Side-chain swaps in a minibinder against a bacterial DUF4258 domain-containing protein

A histidine, the last of three in a row, marked the binding site on this bacterial DUF4258 domain-containing protein. The site spanned helices, strands and loops and was rich in lysine and arginine.

Target sequence: MKIKDSDIHHHLNVRMLQRGISKEEIEITINKGWSVEDVKEGTIGKTFVFPYNNYWEGKYYKEKEVTAYYKMKEEKIILLTTKARYGKSFKKGGH

The binder had 64 residues, forming two helices and an acidic tail.

Starting sequence: SAKRIVLAILDALDEAQADTRLEYHDNPGISPEEVDEILSFLNFLDREVRRRFLPALQEDDDDQ

The predicted pose of the binder on its target:
């Protein structure tokens, strides 16, 4: 699935900048990530862990965990929100 | 831990933002201006929580 710029509303762009999340990371997370449990009816959540090995807000982290929440409507994606965590040993491959 | 509590707060803000977008898509009577204001405010709150509690968010994970 490809994420277009038109799939990202203005307020979601603001959130992505605040969290250090790129469109490309959301796309990878949706396509390769594992499902998030306990999401609301009709909502899909995906999580993926990226190598980071960089500084975020003045502190070094080895990994970045991206989570994307969305729904599908008539084969179109509606992105609801996204979040990131920065750390060193995130769980991978959750089902 | 303080990190876990702050993350729980941020998760609640994420859920409110997602709920606001869902309500906007599901309810044609909702004012776009009200949705815009709510989403803008939620982004502001998220930024303030992260700024004020940055040390807690930077605590090491408990994966020893």
């Amino acid at each position: 699935m490809k994420i277009k710029d038109s799939d990202i509303h203005h307020h979601l762009n603001v959130r992505m900048l605040q969290r250090g999340i790129s469109k490309e990371e959301i796309e990878i997370t949706i396509n390769k990530g594992w499902s998030v449990e306990d999401v609301k009816e009709g909502t899909i959540g995906k999580t993926f862990v990226f190598p980071y090995n960089n500084y975020w807000e003045g502190k070094y982290y080895k990994e970045k965990e991206v989570t994307a929440y969305y729904k599908m409507k008539e084969e179109k994606i509606i992105l609801l929100t996204t979040k990131a965590r920065y750390g060193k040993s995130f769980k991978k491959g959750g089902h | 831990s303080a990190k876990r509590i702050v993350l729980a707060i941020l998760d609640a803000l994420d859920e409110a933002q997602a709920d606001t977008r869902l309500e906007y898509h599901d309810n044609p009577g909702i004012s776009p201006e009200e949705v815009d204001e709510i989403l803008s405010f939620l982004n502001f709150l998220d930024r303030e929580v992260r700024r004020r509690f940055l040390p807690a968010l930077q605590e090491d994970d408990d994966d020893q």

Every structure was computed, and every statement about binding rested on a prediction rather than a measurement. Each step made one or more swaps in the template, meaning the best design up to that point. Residues belong to the binder unless assigned to the target.

Step 1. Swapped into the template, L57→N impaired predicted binding. L57, in helix 2, had no steady target contact, yet the variant could not be placed on the target with confidence. The contacts did not explain this, although asparagine may have weakened the helix.

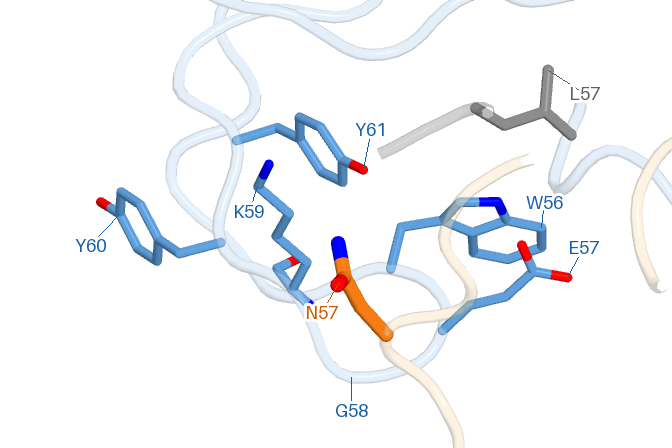
L57→N, laid onto the template's pose near target W56, E57, K59 and Y61, with the old side chain gray, the new one orange and target residues blue. Throughout, dashed lines are the polar contacts of just the one model drawn; a bond that most other predictions lack is treated as absent in the text.

Step 2. When D46→S was put into the binder, predicted affinity fell. D46, in helix 2, had formed salt bridges with target R15 and R19, and the variant found no reliable binding position. A neutral serine probably could not replace a carboxylate paired with two arginines.

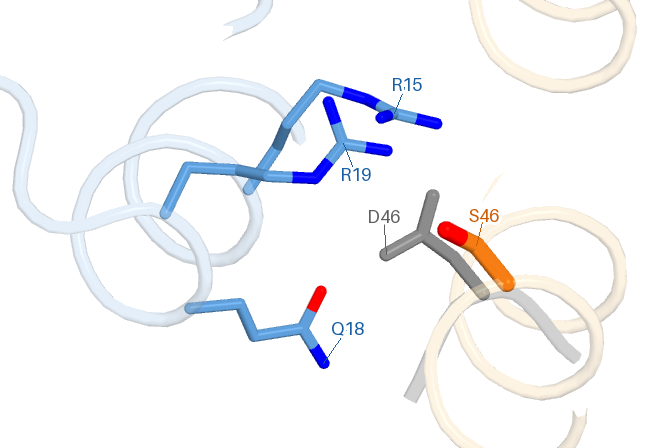
D46→S, laid onto the template's pose, with target R15, Q18 and R19.

Step 3. The effect of D60→E was neutral for predicted binding, and the swap was not kept. Either acid at this tail position formed a salt bridge with target K59, suggesting that side-chain length mattered little there.

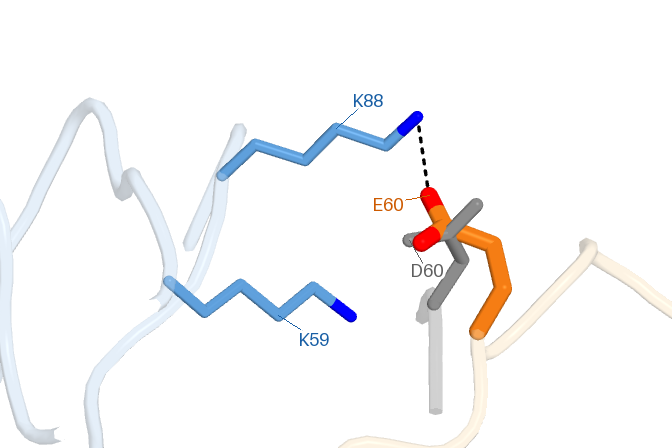
D60→E with target K59 and K88.

Step 4. Evaluated together, L7→D, Q17→R, D26→E and D61→E gave a binder predicted to bind more weakly than the template. In helix 1, Q17 had hydrogen-bonded to target R15 and D26 had paired with target K71, while L7 and D61 lacked steady partners. No dependable complex emerged. Repulsion between R17 and target R15 was plausible, but no swap could be singled out.

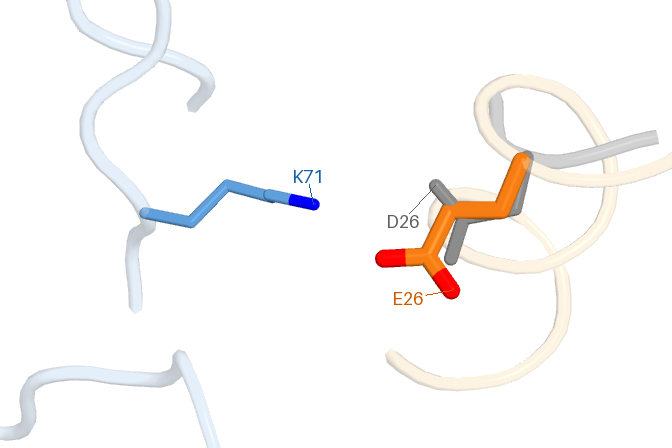
D26→E, laid onto the template's pose, with target K71.

Step 5. Under D61→E alone, predicted binding was unaffected, and the template stood. Neither acid engaged the target steadily, which made this tail swap an unlikely cause of the previous loss.

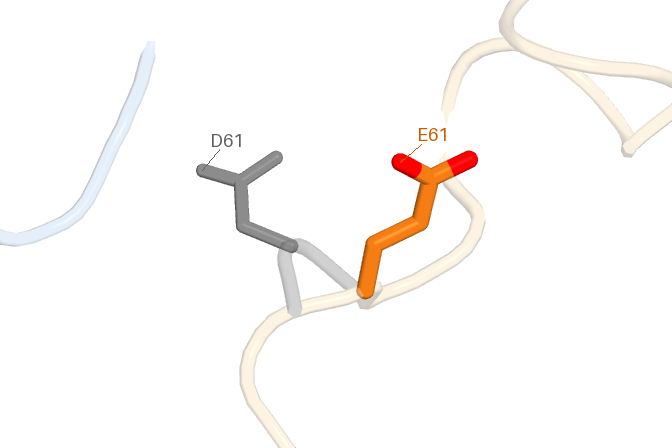
D61→E, with the old binder laid onto the new pose and no target residue near enough to draw.

Step 6. When L13→A, E15→A, S40→D and D61→E were modeled, the complex was about as stable as before, and none was retained. A13 lost a glancing contact with target R15, A15 gave up the salt bridge to target K40, and E61 remained unpaired. In helix 2, D40 gained a hydrogen bond to target H11. These changes may have been minor or may have canceled.

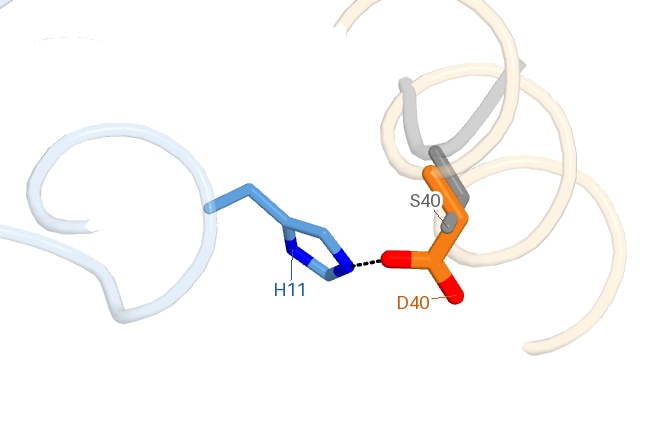
S40→D with target H11.

Step 7. Swapped into the template, L39→Y and L54→F did not alter predicted binding and were set aside. In helix 2, Y39 reached target H9 as well as H11, and F54 lay against target E57 as leucine had. Elsewhere, Q17 gained hydrogen bonds while D11 and E15 lost their salt bridges. The rings apparently fitted without net benefit.

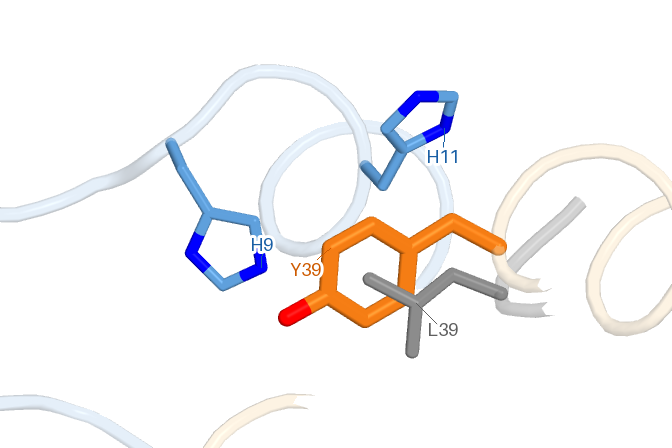
L39→Y with target H9 and H11.

Step 8. With L22→M and D36→R in the binder, predicted affinity held, and the template was unchanged. Like leucine, M22 in helix 1 rested against target K71 and L80. R36 in helix 2 still packed against target H11, now with a backbone hydrogen bond, so a negative charge there seemed dispensable.

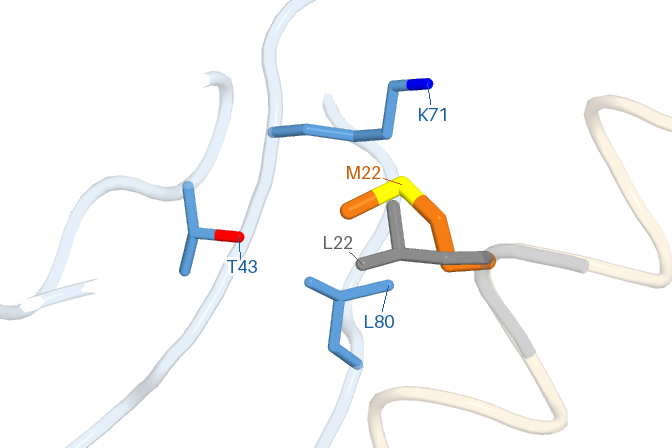
L22→M with target T43, K71 and L80.

Step 9. The combined effect of D14→N, A18→Q, N43→I and E59→Q was unfavorable for predicted binding. D14 had paired with target R15 and R19, A18 had sat against target L80 and T81, and E59 had grazed target K59. N43 had hydrogen-bonded to the backbone of target H11 and contacted target V14 and Q18. The variant's placement was uncertain. Lost polar contacts or crowding at position 18 could have contributed, but the swaps were not separated.

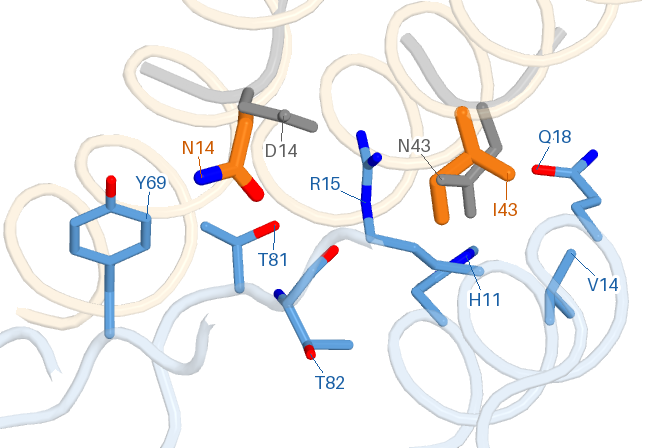
D14→N and N43→I, laid onto the template's pose, with target H11, V14, R15, Q18, Y69 and T81.

Step 10. On evaluation, the D61→H binder was predicted to bind as strongly as the template and did not replace it. Histidine, like aspartate, found no lasting partner, suggesting that charge mattered little at this tail position.

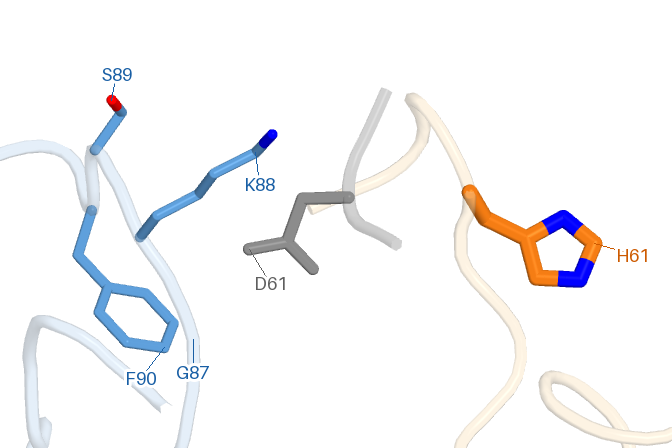
D61→H with target G87, K88, S89 and F90.

Step 11. Under E15→W and D61→A, predicted binding was unchanged, and neither was kept. Position 15 in helix 1 exchanged its salt bridge to target K40 for packing against target V39 and Y69, apparently an even trade. A61 made no steady contact.

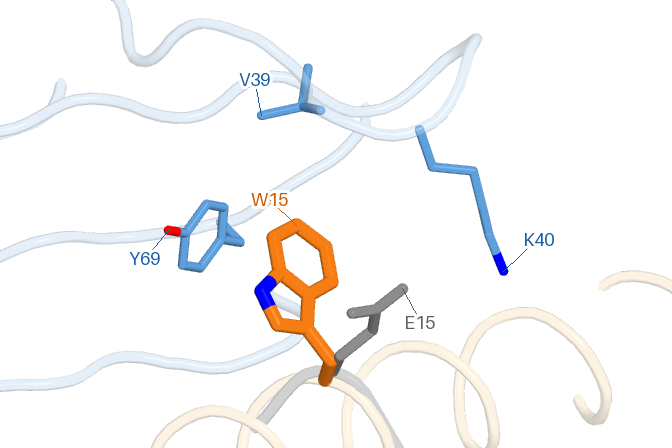
E15→W with target V39, K40 and Y69.

Step 12. When Q17→M, R21→K, L22→I and R47→H were modeled, the stability of the complex was unaffected, so the template remained. M17 lay against target R15 without glutamine's hydrogen bond. K21 hydrogen-bonded to the target backbone at L79 instead of L80 and lost contact with target L12, while I22 lost target K71. Both still covered target L80, which may have sufficed. H47, like arginine, only brushed target Q18.

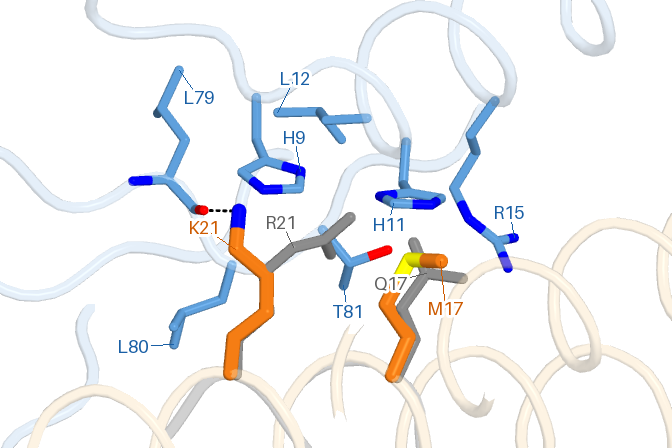
R21→K and Q17→M with target H9, L12, R15, L79, L80 and T81.

Step 13. Swapped into the template, R47→Y left predicted binding as it was and was dropped. Both side chains merely skimmed target Q18, consistent with a peripheral position on helix 2.

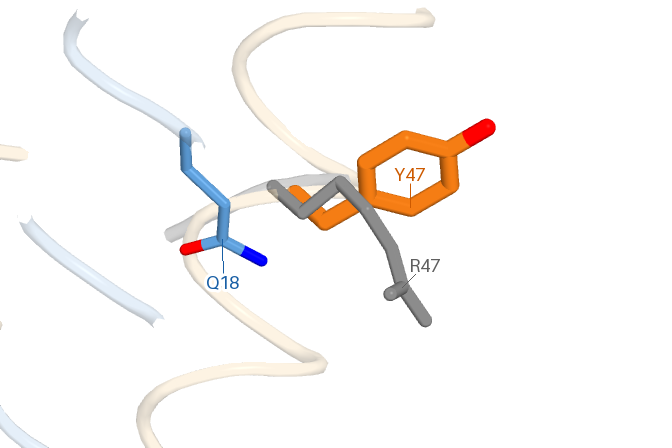
R47→Y with target Q18.

Step 14. When D19→L and D36→Y were introduced, predicted affinity fell. D19 in helix 1 had formed a salt bridge with target K40, and D36 had hydrogen-bonded to target H11. The variant had no well-defined binding position. Since position 36 had tolerated arginine, the loss of a polar partner for target K40 was a reasonable suspect, though a poorly fitting tyrosine was also possible.

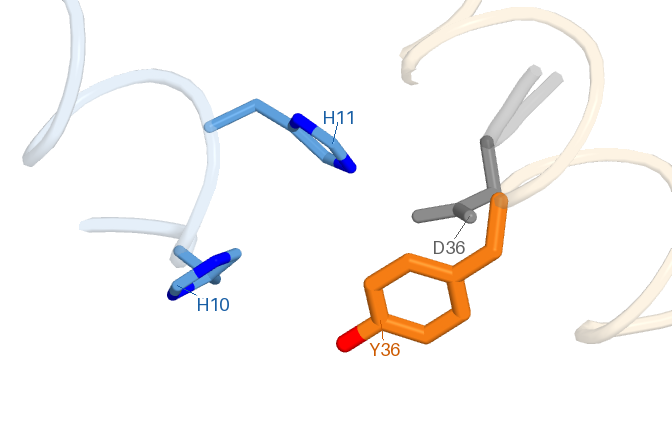
D36→Y with target H10 and H11.

Step 15. The effect of L7→E with D63→N was favorable for predicted binding, and this design became the template. Position 7 in helix 1 had no steady contact before or after, and N63 in the tail lost faint contacts with target K88 and S89. Elsewhere, Q17 gained a hydrogen bond and packing with target T81, and R21 reached target H9. The swapped residues' own contacts did not explain the gain, and neither swap was tested alone.

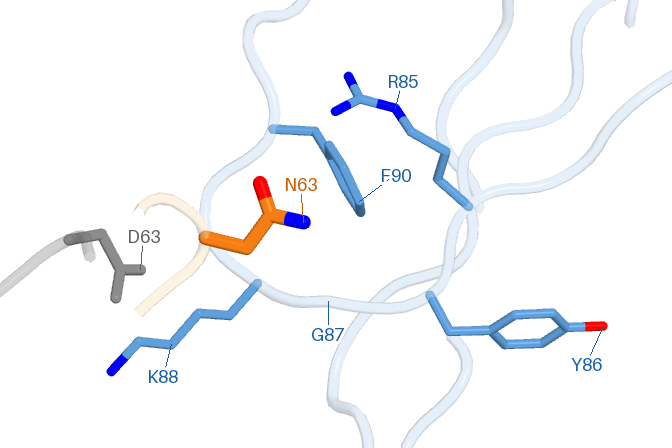
D63→N, with the old binder laid onto the new pose, near target R85, Y86, G87, K88 and F90.

Step 16. Evaluated next, the A18→S binder was predicted to bind more weakly than the new template. Serine still sat against target T81, but neighboring Q17 lost its hydrogen bond and packing with that residue. The added hydroxyl may have disturbed the close fit of helix 1 against the strand.

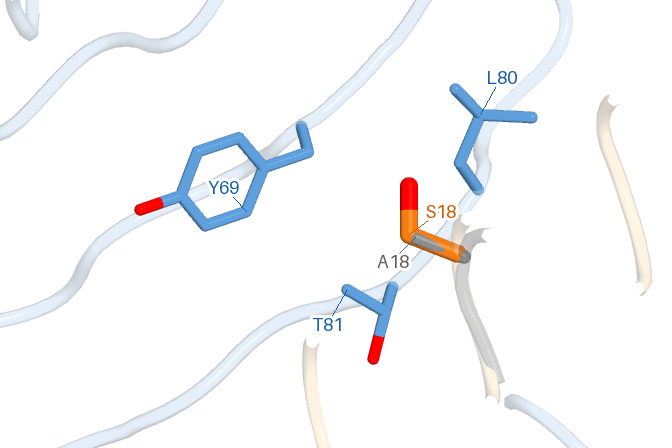
A18→S with target Y69, L80 and T81.

Step 17. Under R21→M, predicted binding was better, and the swap was carried forward. Methionine kept the packing against target H9 and L80 while giving up a hydrogen bond to the backbone of target L79. An uncharged, flexible chain probably suited this partly hydrophobic patch on a basic surface. Lysine, which preserved the charge, had brought no gain as part of step 12.

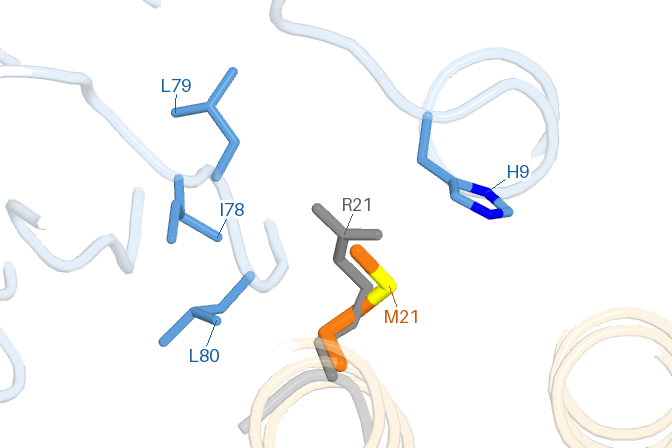
R21→M with target H9, I78, L79 and L80.

Step 18. When D14→V was modeled, the complex was stabilized, and valine joined the template. This helix 1 position traded salt bridges with target R15 and R19 for packing against target Y69 and K83. Because D46 still paired with both arginines, nonpolar contact with the strands may have been worth more than a second acid.

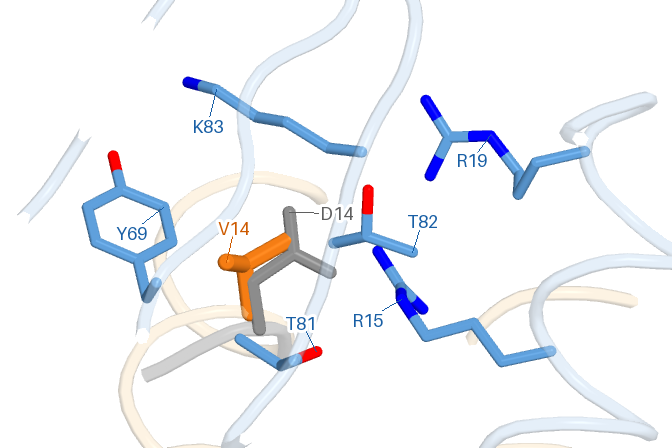
D14→V with target R15, R19, Y69 and K83.

Step 19. Swapped into the template, E7→L, L10→E, D19→Q and D61→E boosted predicted binding, and all were kept. In helix 1, E10 formed a salt bridge with target R19, where leucine had lacked a steady partner. Q19 replaced a salt bridge to target K40 with a hydrogen bond and packing, and L22 gained contact with target K40 and T43. Neither L7 nor E61 engaged the target steadily. Positions 10 and 19 were thus the likelier contributors, although neither was isolated.

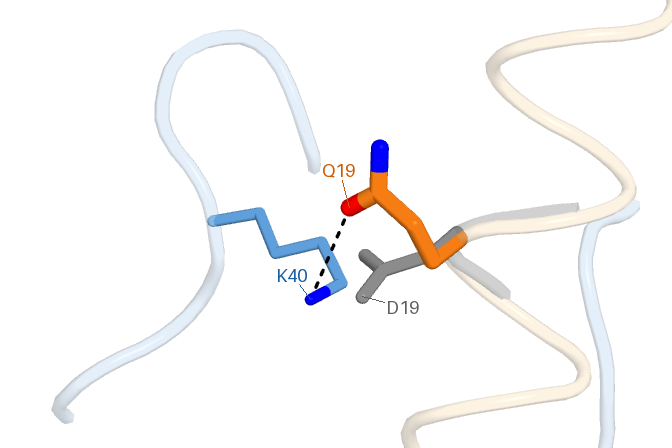
D19→Q with target K40.

The design from step 19 was the best overall, with a confidently modeled interface and far better predicted binding than the start. It carried L10→E, D14→V, D19→Q, R21→M, D61→E and D63→N, position 7 having returned to leucine.

Final sequence: SAKRIVLAIEDALVEAQAQTMLEYHDNPGISPEEVDEILSFLNFLDREVRRRFLPALQEDEDNQ

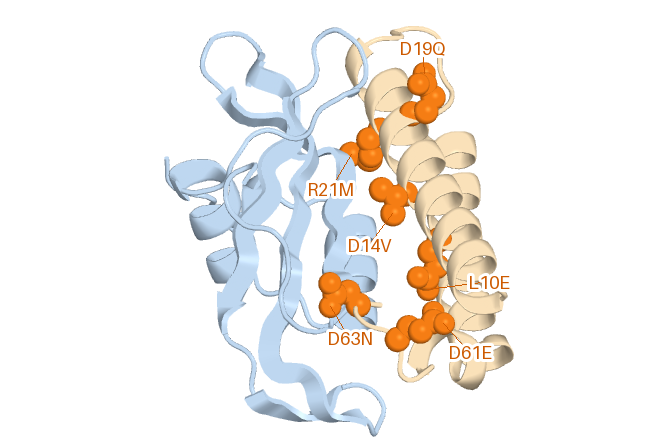
The final complex, with the target pale blue, the binder pale orange and side chains that differ from the start as orange spheres.

The predictions favored a binder that met the target's basic residues with acids and its strands with nonpolar side chains. D46 paired with target R15 and R19, supported by E10 at target R19, while D11, D26 and D60 paired with target K83, K71 and K59, respectively. Along helix 1, the preferred residues were a compact hydrophobic valine at 14, alanine at 18 and uncharged methionine at 21. Beside them, a hydrophobic residue at 22 covered target L80, and polar Q19 met target K40. On helix 2, D36, L39 and N43 gathered around target H11.

The predictions argued against serine at 18 or 46 and asparagine at 57. Arginine at 17, leucine at 19, tyrosine at 36 and isoleucine at 43 were less certain liabilities, having appeared only alongside other swaps. Positions 15, 47 and 61 accepted varied side chains, and position 60 accepted either acid.